Binder design against a THAP4-like heme-binding beta-barrel protein

The target is the THAP4-like heme-binding beta-barrel domain-containing protein of Eptatretus burgeri, possibly a single domain of it.

Target sequence: MLRKNGTEKMHVDMKTRSMTSGCLERSVSWWFNLDVGNNINSSLNSLPLHPDVAHLEWLLGHWESKTLGQGTYPTIKSFHYHEQANFTHCGQPLLDYAFYAFHGDTGRPLHREVGFLRPRAGTDQIALIGAQNTGLSIVEEGEVRGKEITLTSHSVSRITFGKEPRVVKTKRILSLDQDGKLRQCFSMATSNQEMRPHLEITYCRLSQMLSRVTEKWDMVL

Starting minibinder: SERQRRLDEFLDKYGAETVAAALRYIARAIEDQGNPPLGDAEANRQYSRAIEILFAFDELLDELL

Backbone model:
């Protein structure tokens, strides 16, 4: 805690200001000069996207789930969570990815998965190489067809002191729908269960969402 | 008007200052183009709340147009 030596921590109280509508208008109006949607899709800011991953440009960006994730699958009990998905690059012929889940009500960090998406140049083949905070390491392989990636596990490893049951197979589908929303369907088999759906989640690209809100607000005004 | 009434109800429900703060918080997250929030459950809760407000505002605006 930052405290003044003989002073108190400053608090900003935004609820009681007579300029409440003015605060909202300032926040929304400065967005008019932001073109966040196009920056992610068009040129990649300062670093060009490698040609071998150009067909994956539709994944790039920061994605947020609106609906708290709900596992409707029979293999686990449903719970509400929020998930962020981030796809980035540094000009190499692969993408970095990260999935971060948080409990929907408390914000407590839950599942994390990080890794790379690596296509085979000149083909529709693609691999996912990832690691989870549960102690799991995965290589998944499959194909990109249009704006859909289908992956199945090639190799699944875990730390020797991880919890049972073991994950032995995975299947993953990442796809972009007509509305620009990203969908992830993840299935897994464990040492105790056959392959079953585990998770389905839909994300909105955050920059696209803010752009749409800004445009709609302007039309309402 | 009905449009103004719906907007007023939304702002009464969430608080205009809270909506403004949520939108600014999300705008900063976009500018950073950074990693997701990590580690601090309260910070994650506030971010999740801001996202919920954004989606609710988007739905309201669809209804008003």

Every structure and binding effect described here comes from computation, not measurement.

Round 1. Flag on Y47H with S48T: possible affinity gain. On the binder's third helix, His47 keeps the tyrosine's hydrogen bond to target Glu64 and adds one to Gln84. Thr48 trades the serine's hydrogen bond to target His82 for packing against His82 and Thr67. Histidine, able to donate and accept, plausibly suits these polar strands, but the binder also moves and neither mutation is isolated. The pair becomes the incumbent, the best design so far.

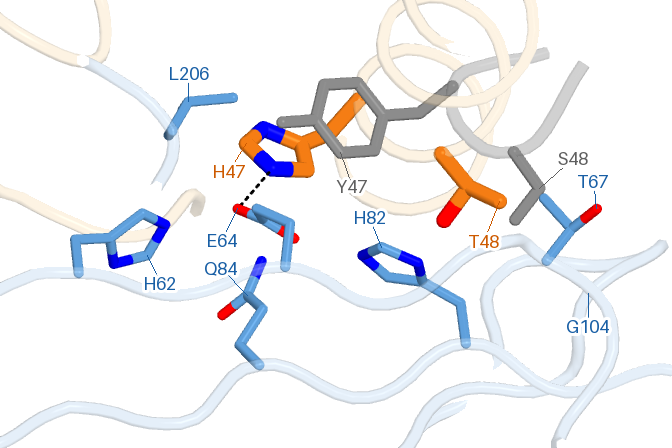
Y47H and S48T near target Glu64, Thr67, His82 and Gln84, with old side chains gray, new ones orange and target residues blue. These views use one predicted model apiece and draw its polar contacts as dashes; the text counts only contacts that most of the models share.

Round 2. Applied to the incumbent, L7N with D62E is predicted to disfavor binding strongly. Binder Leu7, on the first helix, only grazes target Met19, while Asp62, on the third, forms a salt bridge with Lys216. The variant cannot be placed on the target reliably, so its contacts explain nothing and the loss cannot be assigned. Both mutations are dropped.

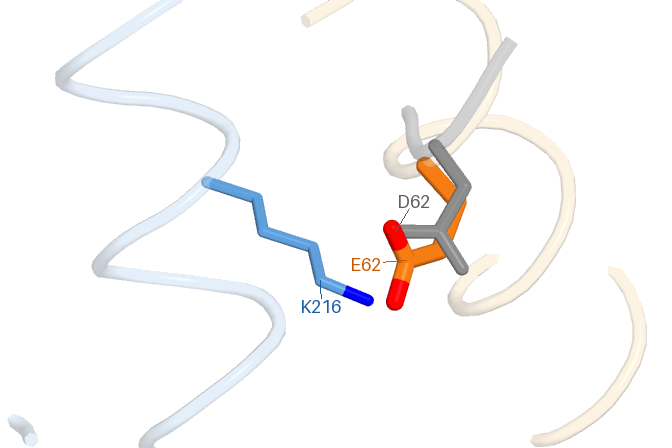
D62E beside target Lys216, with the variant laid onto the earlier design's pose.

Round 3. The modelled interaction of the N44Q variant gains strength over the incumbent. This third-helix residue still lies against target Phe102 and Gly107 but gives up its hydrogen bond to the Gly107 backbone. The binder settles differently, bringing its Arg3 against target Val220. The longer amide may permit a better overall fit, although the local contacts do not explain the gain. N44Q is carried forward.

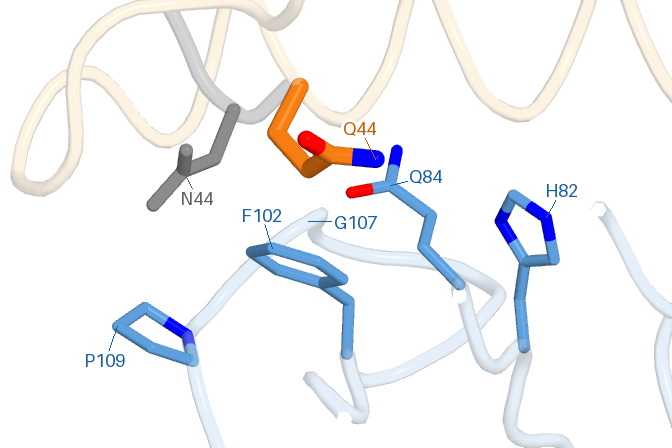
N44Q among target Gln84, Phe102, Gly107 and Pro109.

Round 4. Flag on A41V with D58L: possible affinity loss. Both lie on the binder's third helix. Val41 adds target Gly107 to the alanine's contact with Arg108. Leu58 keeps the aspartate's contacts with target Met209 and Val213 and reaches Arg212, but cannot form the salt bridge to Lys216. Losing that charge pair is a plausible cost, though it is not tested alone. The incumbent stands.

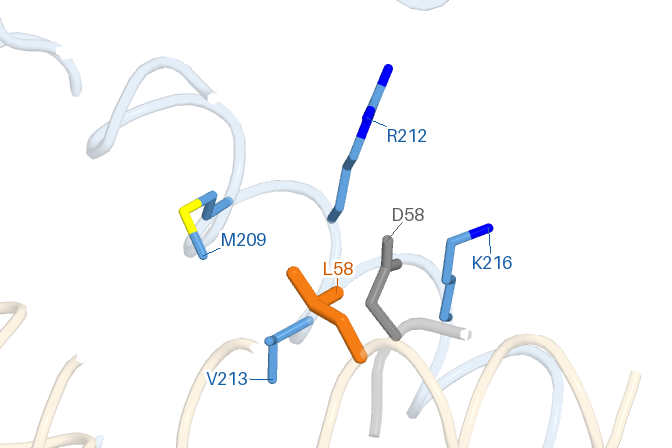
D58L facing target Met209, Arg212, Val213 and Lys216.

Round 5. Applied to the incumbent, L23V with F55N heavily disfavors binding in the prediction. Second-helix position 23 makes only light contact as either residue. Binder Phe55, on the third helix, spans target Ser65, Lys66, Cys204 and Met209. Asn55 hydrogen-bonds to the Ser65 and Lys66 backbone but leaves the two sulfur-bearing residues, and the binder shifts. Lost nonpolar burial may contribute. Neither mutation is kept.

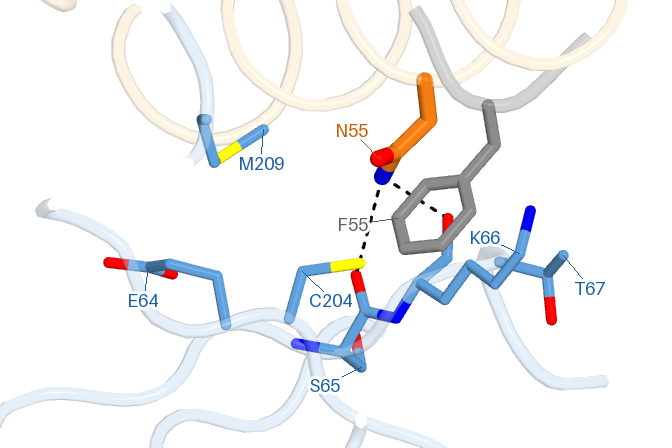
F55N near target Ser65, Lys66, Cys204 and Met209.

Round 6. The computed interaction of the R3Q and L23F variant loses strength against the incumbent. Binder Phe23 reaches target Phe32, Leu210 and Val213, where the leucine only brushes Leu210. On the first helix, however, Gln3 gives up the arginine's packing and backbone hydrogen bond with target Val220. Either that loss or an awkward fit of the ring could be responsible, and both mutations are discarded.

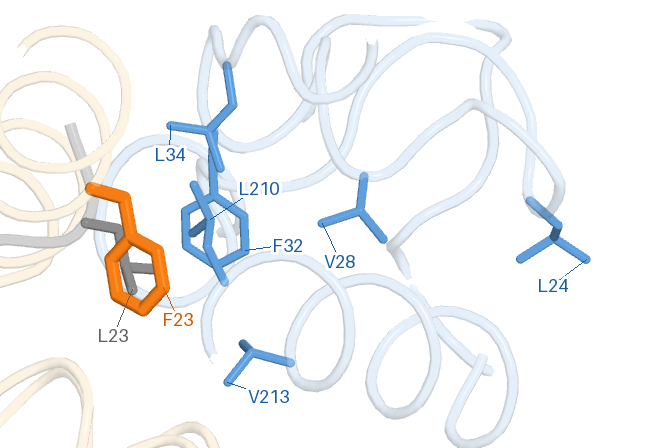
L23F among target Phe32, Leu210 and Val213.

Round 7. Flag on I30V with A41V: possible no-op for affinity. Val30, on the binder's second helix, retains the isoleucine's contacts with target Leu206, Ser207 and Leu210, so a slightly smaller branched side chain seems sufficient. Binder Val41 again meets target Gly107 and Arg108. Its apparent harmlessness here points toward D58L as the cost in round 4. The incumbent is unchanged.

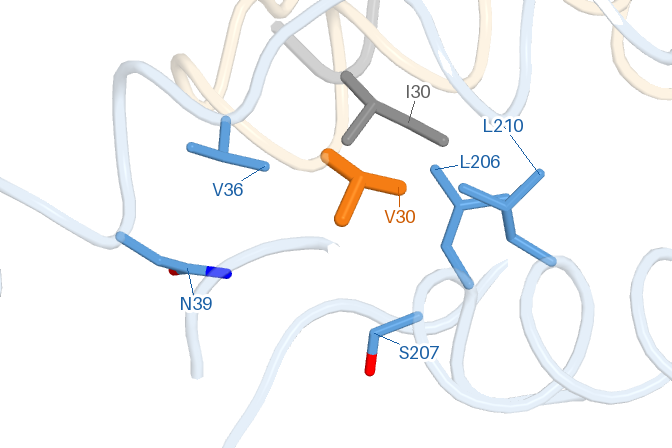
I30V against target Leu206, Ser207 and Leu210.

Round 8. Applied to the incumbent, L54A is expected to disfavor binding. Leu54, on the binder's third helix, rests against target Met209, Leu210 and Val213, whereas alanine only skims Met209 and Val213. Binder Ile26 and Ile51 also lose target Leu206. A methyl group is probably too small to fill this hydrophobic face of the target helix, and the leucine stays.

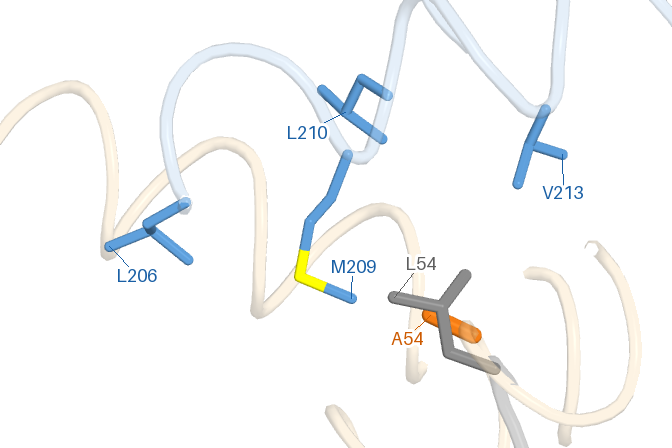
L54A beside target Leu206, Met209, Leu210 and Val213.

Round 9. The predicted interaction of the F55N variant loses strength against the incumbent. Asparagine keeps only faint contact with target Lys66 and Met209, abandoning Ser65 and Cys204. The binder moves, and its Glu52 loses a hydrogen bond to target Thr67. With the mutation now isolated, the inference is that this site prefers a large nonpolar side chain. The steeper fall in round 5 suggests that L23V adds a cost there. Phe55 is retained.

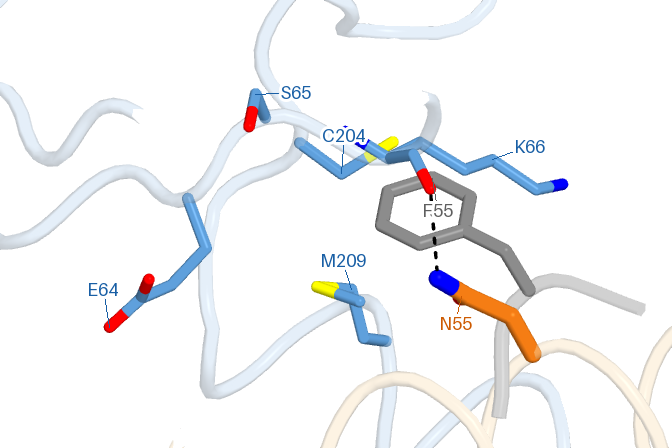
F55N with target Glu64, Ser65, Lys66, Cys204 and Met209.

Round 10. Flag on I30V with E31R: possibly no effect on affinity. Binder Val30 again preserves the isoleucine's contacts. Next to it, Glu31 grazes target Asn39, and Arg31 grazes both Asn39 and Asp35 without forming a salt bridge. The position is probably too peripheral for the charge reversal to matter. Neither mutation is adopted.

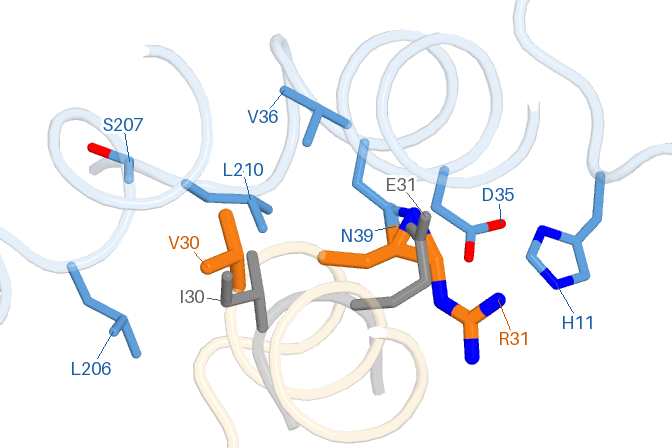
I30V and E31R near target Asp35, Asn39, Leu206 and Leu210.

Round 11. Applied to the incumbent, D12F is predicted to be binding-neutral. Neither the aspartate nor the phenylalanine holds a lasting contact with the target from this first-helix position. An aromatic ring presumably earns nothing without a surface to bury against, and Asp12 remains.

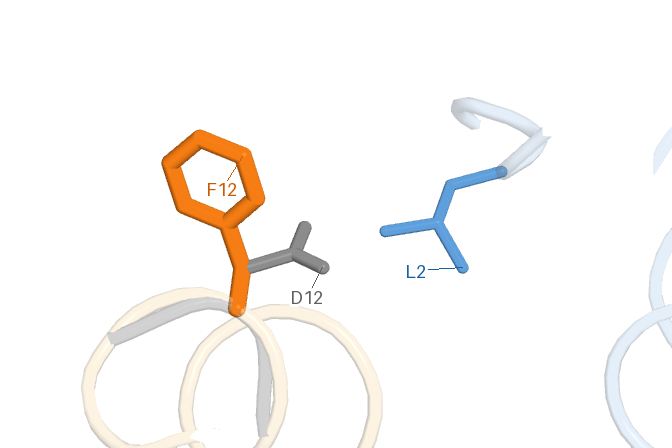
D12F near target Leu2, with the old binder laid onto the new pose.

Round 12. The modelled interaction of the R24Y variant loses much of the incumbent's strength. Arg24, on the binder's second helix, hydrogen-bonds to target Ser27, while tyrosine merely brushes Trp31. The binder is displaced, and its Ile26 and Ile51 leave target Leu206. The long, flexible arginine may help position the helix in a way the rigid ring cannot. The mutation is dropped.

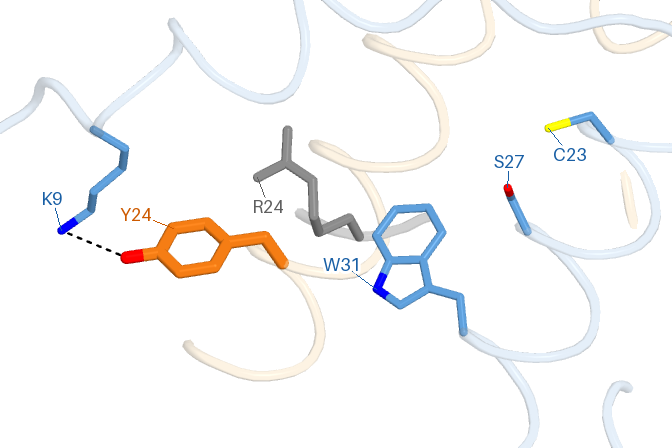
R24Y near target Ser27 and Trp31.

Round 13. Flag on G34A with T48R: possible affinity gain. In the loop after the binder's second helix, Ala34 meets target Leu34 and Asn38, where glycine has no stable partner. Binder Arg48 gives up the threonine's hydrogen bond to target His82 but still lies against it, adding a salt bridge to Glu64 and a hydrogen bond to the Ser65 backbone. In the altered arrangement, binder Ala21 and Ala22 meet target Trp31, and binder Tyr25 meets Trp30. Charge pairing and new packing could both contribute, so the credit is shared. The pair becomes the incumbent.

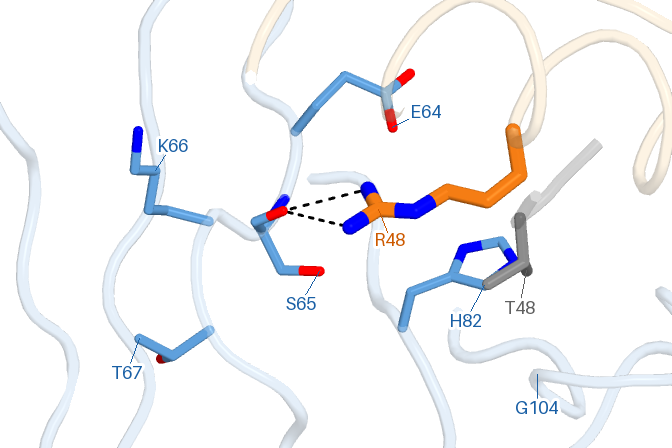
T48R among target Glu64, Ser65 and His82.

Round 14. Applied to the incumbent, Q44N sharply disfavors computed binding. Binder Gln44 by now hydrogen-bonds to target Gln84. Asparagine bonds instead to Tyr100 and the Gly107 backbone, still touching Phe102, but the binder shifts and its Ala21, Ala22 and Tyr25 lose their new tryptophan contacts. As in round 3, glutamine's extra length seems to support a better overall placement, which local hydrogen bonds do not replace. Gln44 stays.

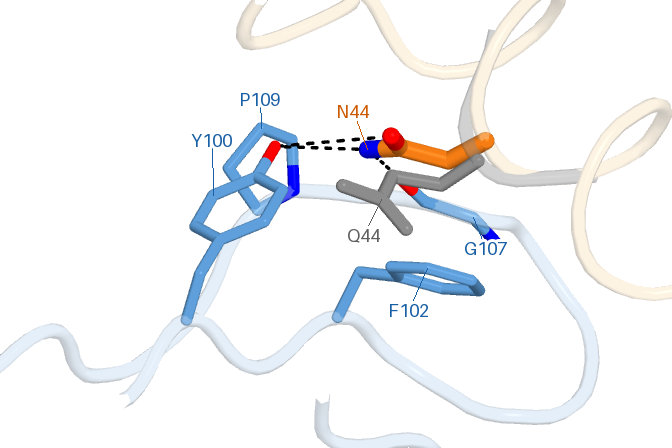
Q44N near target Tyr100, Phe102 and Gly107, with the old binder laid onto the new pose.

Round 15. The interaction predicted for the I30V and D58L variant is far weaker than the incumbent's. Binder Asp58 now forms salt bridges with both target Arg212 and Lys216, and leucine can only rest against them. Binder Val30 loses target Leu210, and the same tryptophan contacts disappear as the binder moves. Since I30V is tolerated in earlier pairings, the missing negative charge is the likelier cause, though still not isolated. Both mutations are set aside.

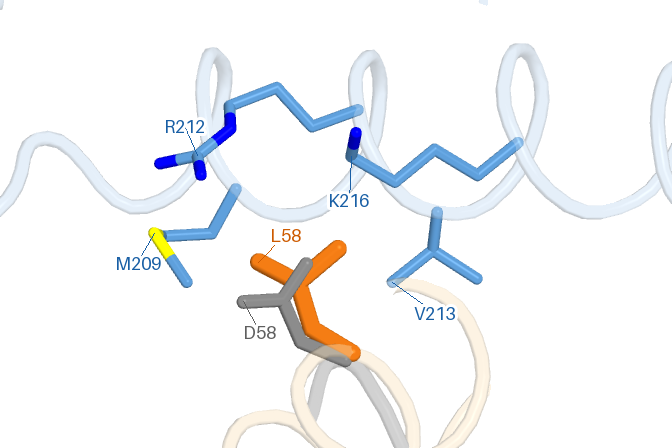
D58L facing target Arg212, Val213 and Lys216, with the old binder laid onto the new pose.

Round 16. Flag on R45Y: possible affinity loss. Arg45, on the binder's third helix, lies against target Thr106, whereas tyrosine makes only glancing contact with target Arg26 and Ser27. Binder Ala34 also loses target Leu34. New contacts elsewhere, including a salt bridge from binder Glu42 to target Arg26, apparently fail to compensate. The arginine is kept.

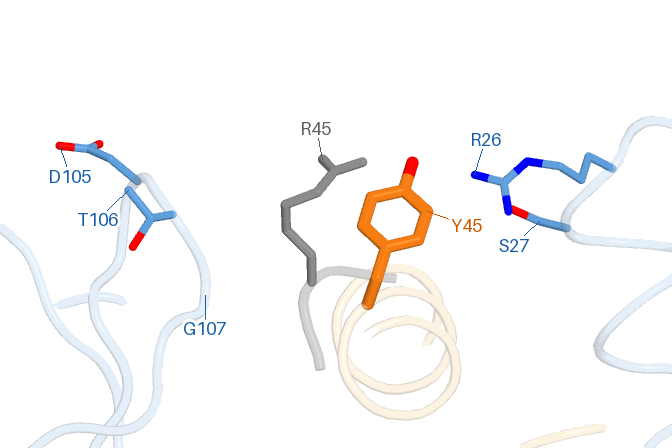
R45Y with target Arg26, Ser27 and Thr106.

Round 17. Applied to the incumbent, I30P with D32R is expected to disfavor binding severely. Binder Pro30 abandons target Leu206, Ser207 and Leu210 for Asn39. Binder Arg32 removes the aspartate's like-charge approach to target Asp35 but finds no partner. The binder shifts, again shedding tryptophan contacts. Proline lacks a backbone amide hydrogen and may distort the second helix, masking any benefit of the charge change. The incumbent stands.

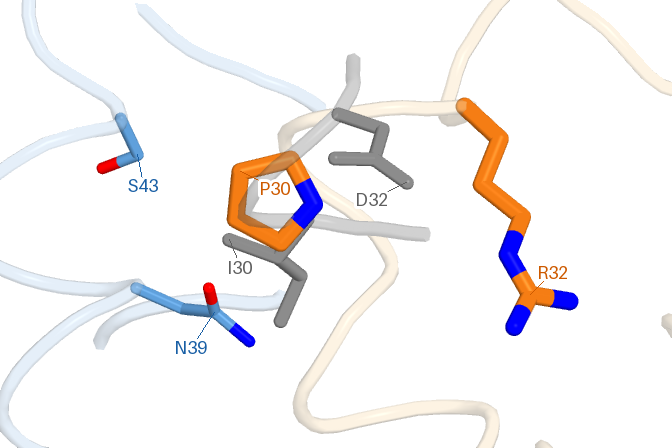
I30P and D32R near target Asn39 and Ser43, with the old binder laid onto the new pose.

Round 18. The computed interaction of the A21I and A22P variant falls far below the incumbent's. Both binder alanines sit against target Trp31, and neither replacement keeps hold of the target. The binder moves, and its Tyr25 leaves target Trp30, Trp31 and Leu34. Isoleucine may crowd the indole and proline may kink the second helix, but their effects cannot be separated. Neither is kept.

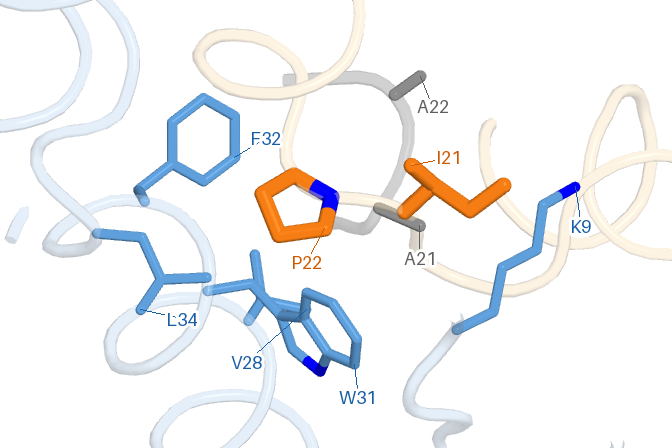
A21I and A22P near target Val28, Trp31 and Leu34.

The best design overall is the round 13 incumbent, which differs from the start by G34A, N44Q, Y47H and S48R. It is predicted to bind far better than the start, with a confidently modelled interface.

Final sequence: SERQRRLDEFLDKYGAETVAAALRYIARAIEDQANPPLGDAEAQRQHRRAIEILFAFDELLDELL

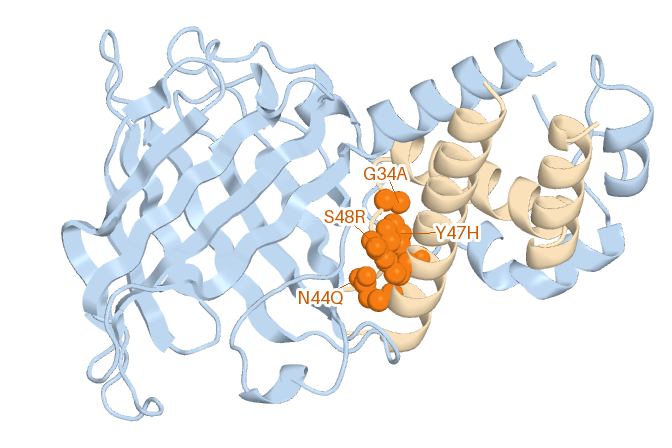
The whole final complex, with the target pale blue, the binder pale orange and side chains that differ from the start as orange spheres.

The predictions favor a binder that lays hydrophobic side chains along the target helix from Leu206 to Val220. Binder Leu54 and Phe55 have the most direct support, flanked by Ile26, Ile51, Phe57, Leu61 and an isoleucine, or possibly valine, at position 30. Acidic side chains complement the basic residues alongside, with binder Asp58 and Asp62 facing target Arg212 and Lys216, and binder Glu59 facing target Lys66.

On the target's strands, the predictions favor polar side chains with enough reach: binder Gln44 toward target Gln84 and Phe102, and binder His47 and Arg48 toward target Glu64. Target Trp30 and Trp31 appear best served by small residues at binder positions 21 and 22 beside Tyr25, with binder Ala34 against the adjoining target loop.

The predictions argue against shrinking binder Leu54, making position 55 small and polar, shortening Gln44, or replacing Arg24 or Arg45 with tyrosine. On evidence from paired mutations only, they also discourage removing the charge at position 58 and placing proline in the second helix.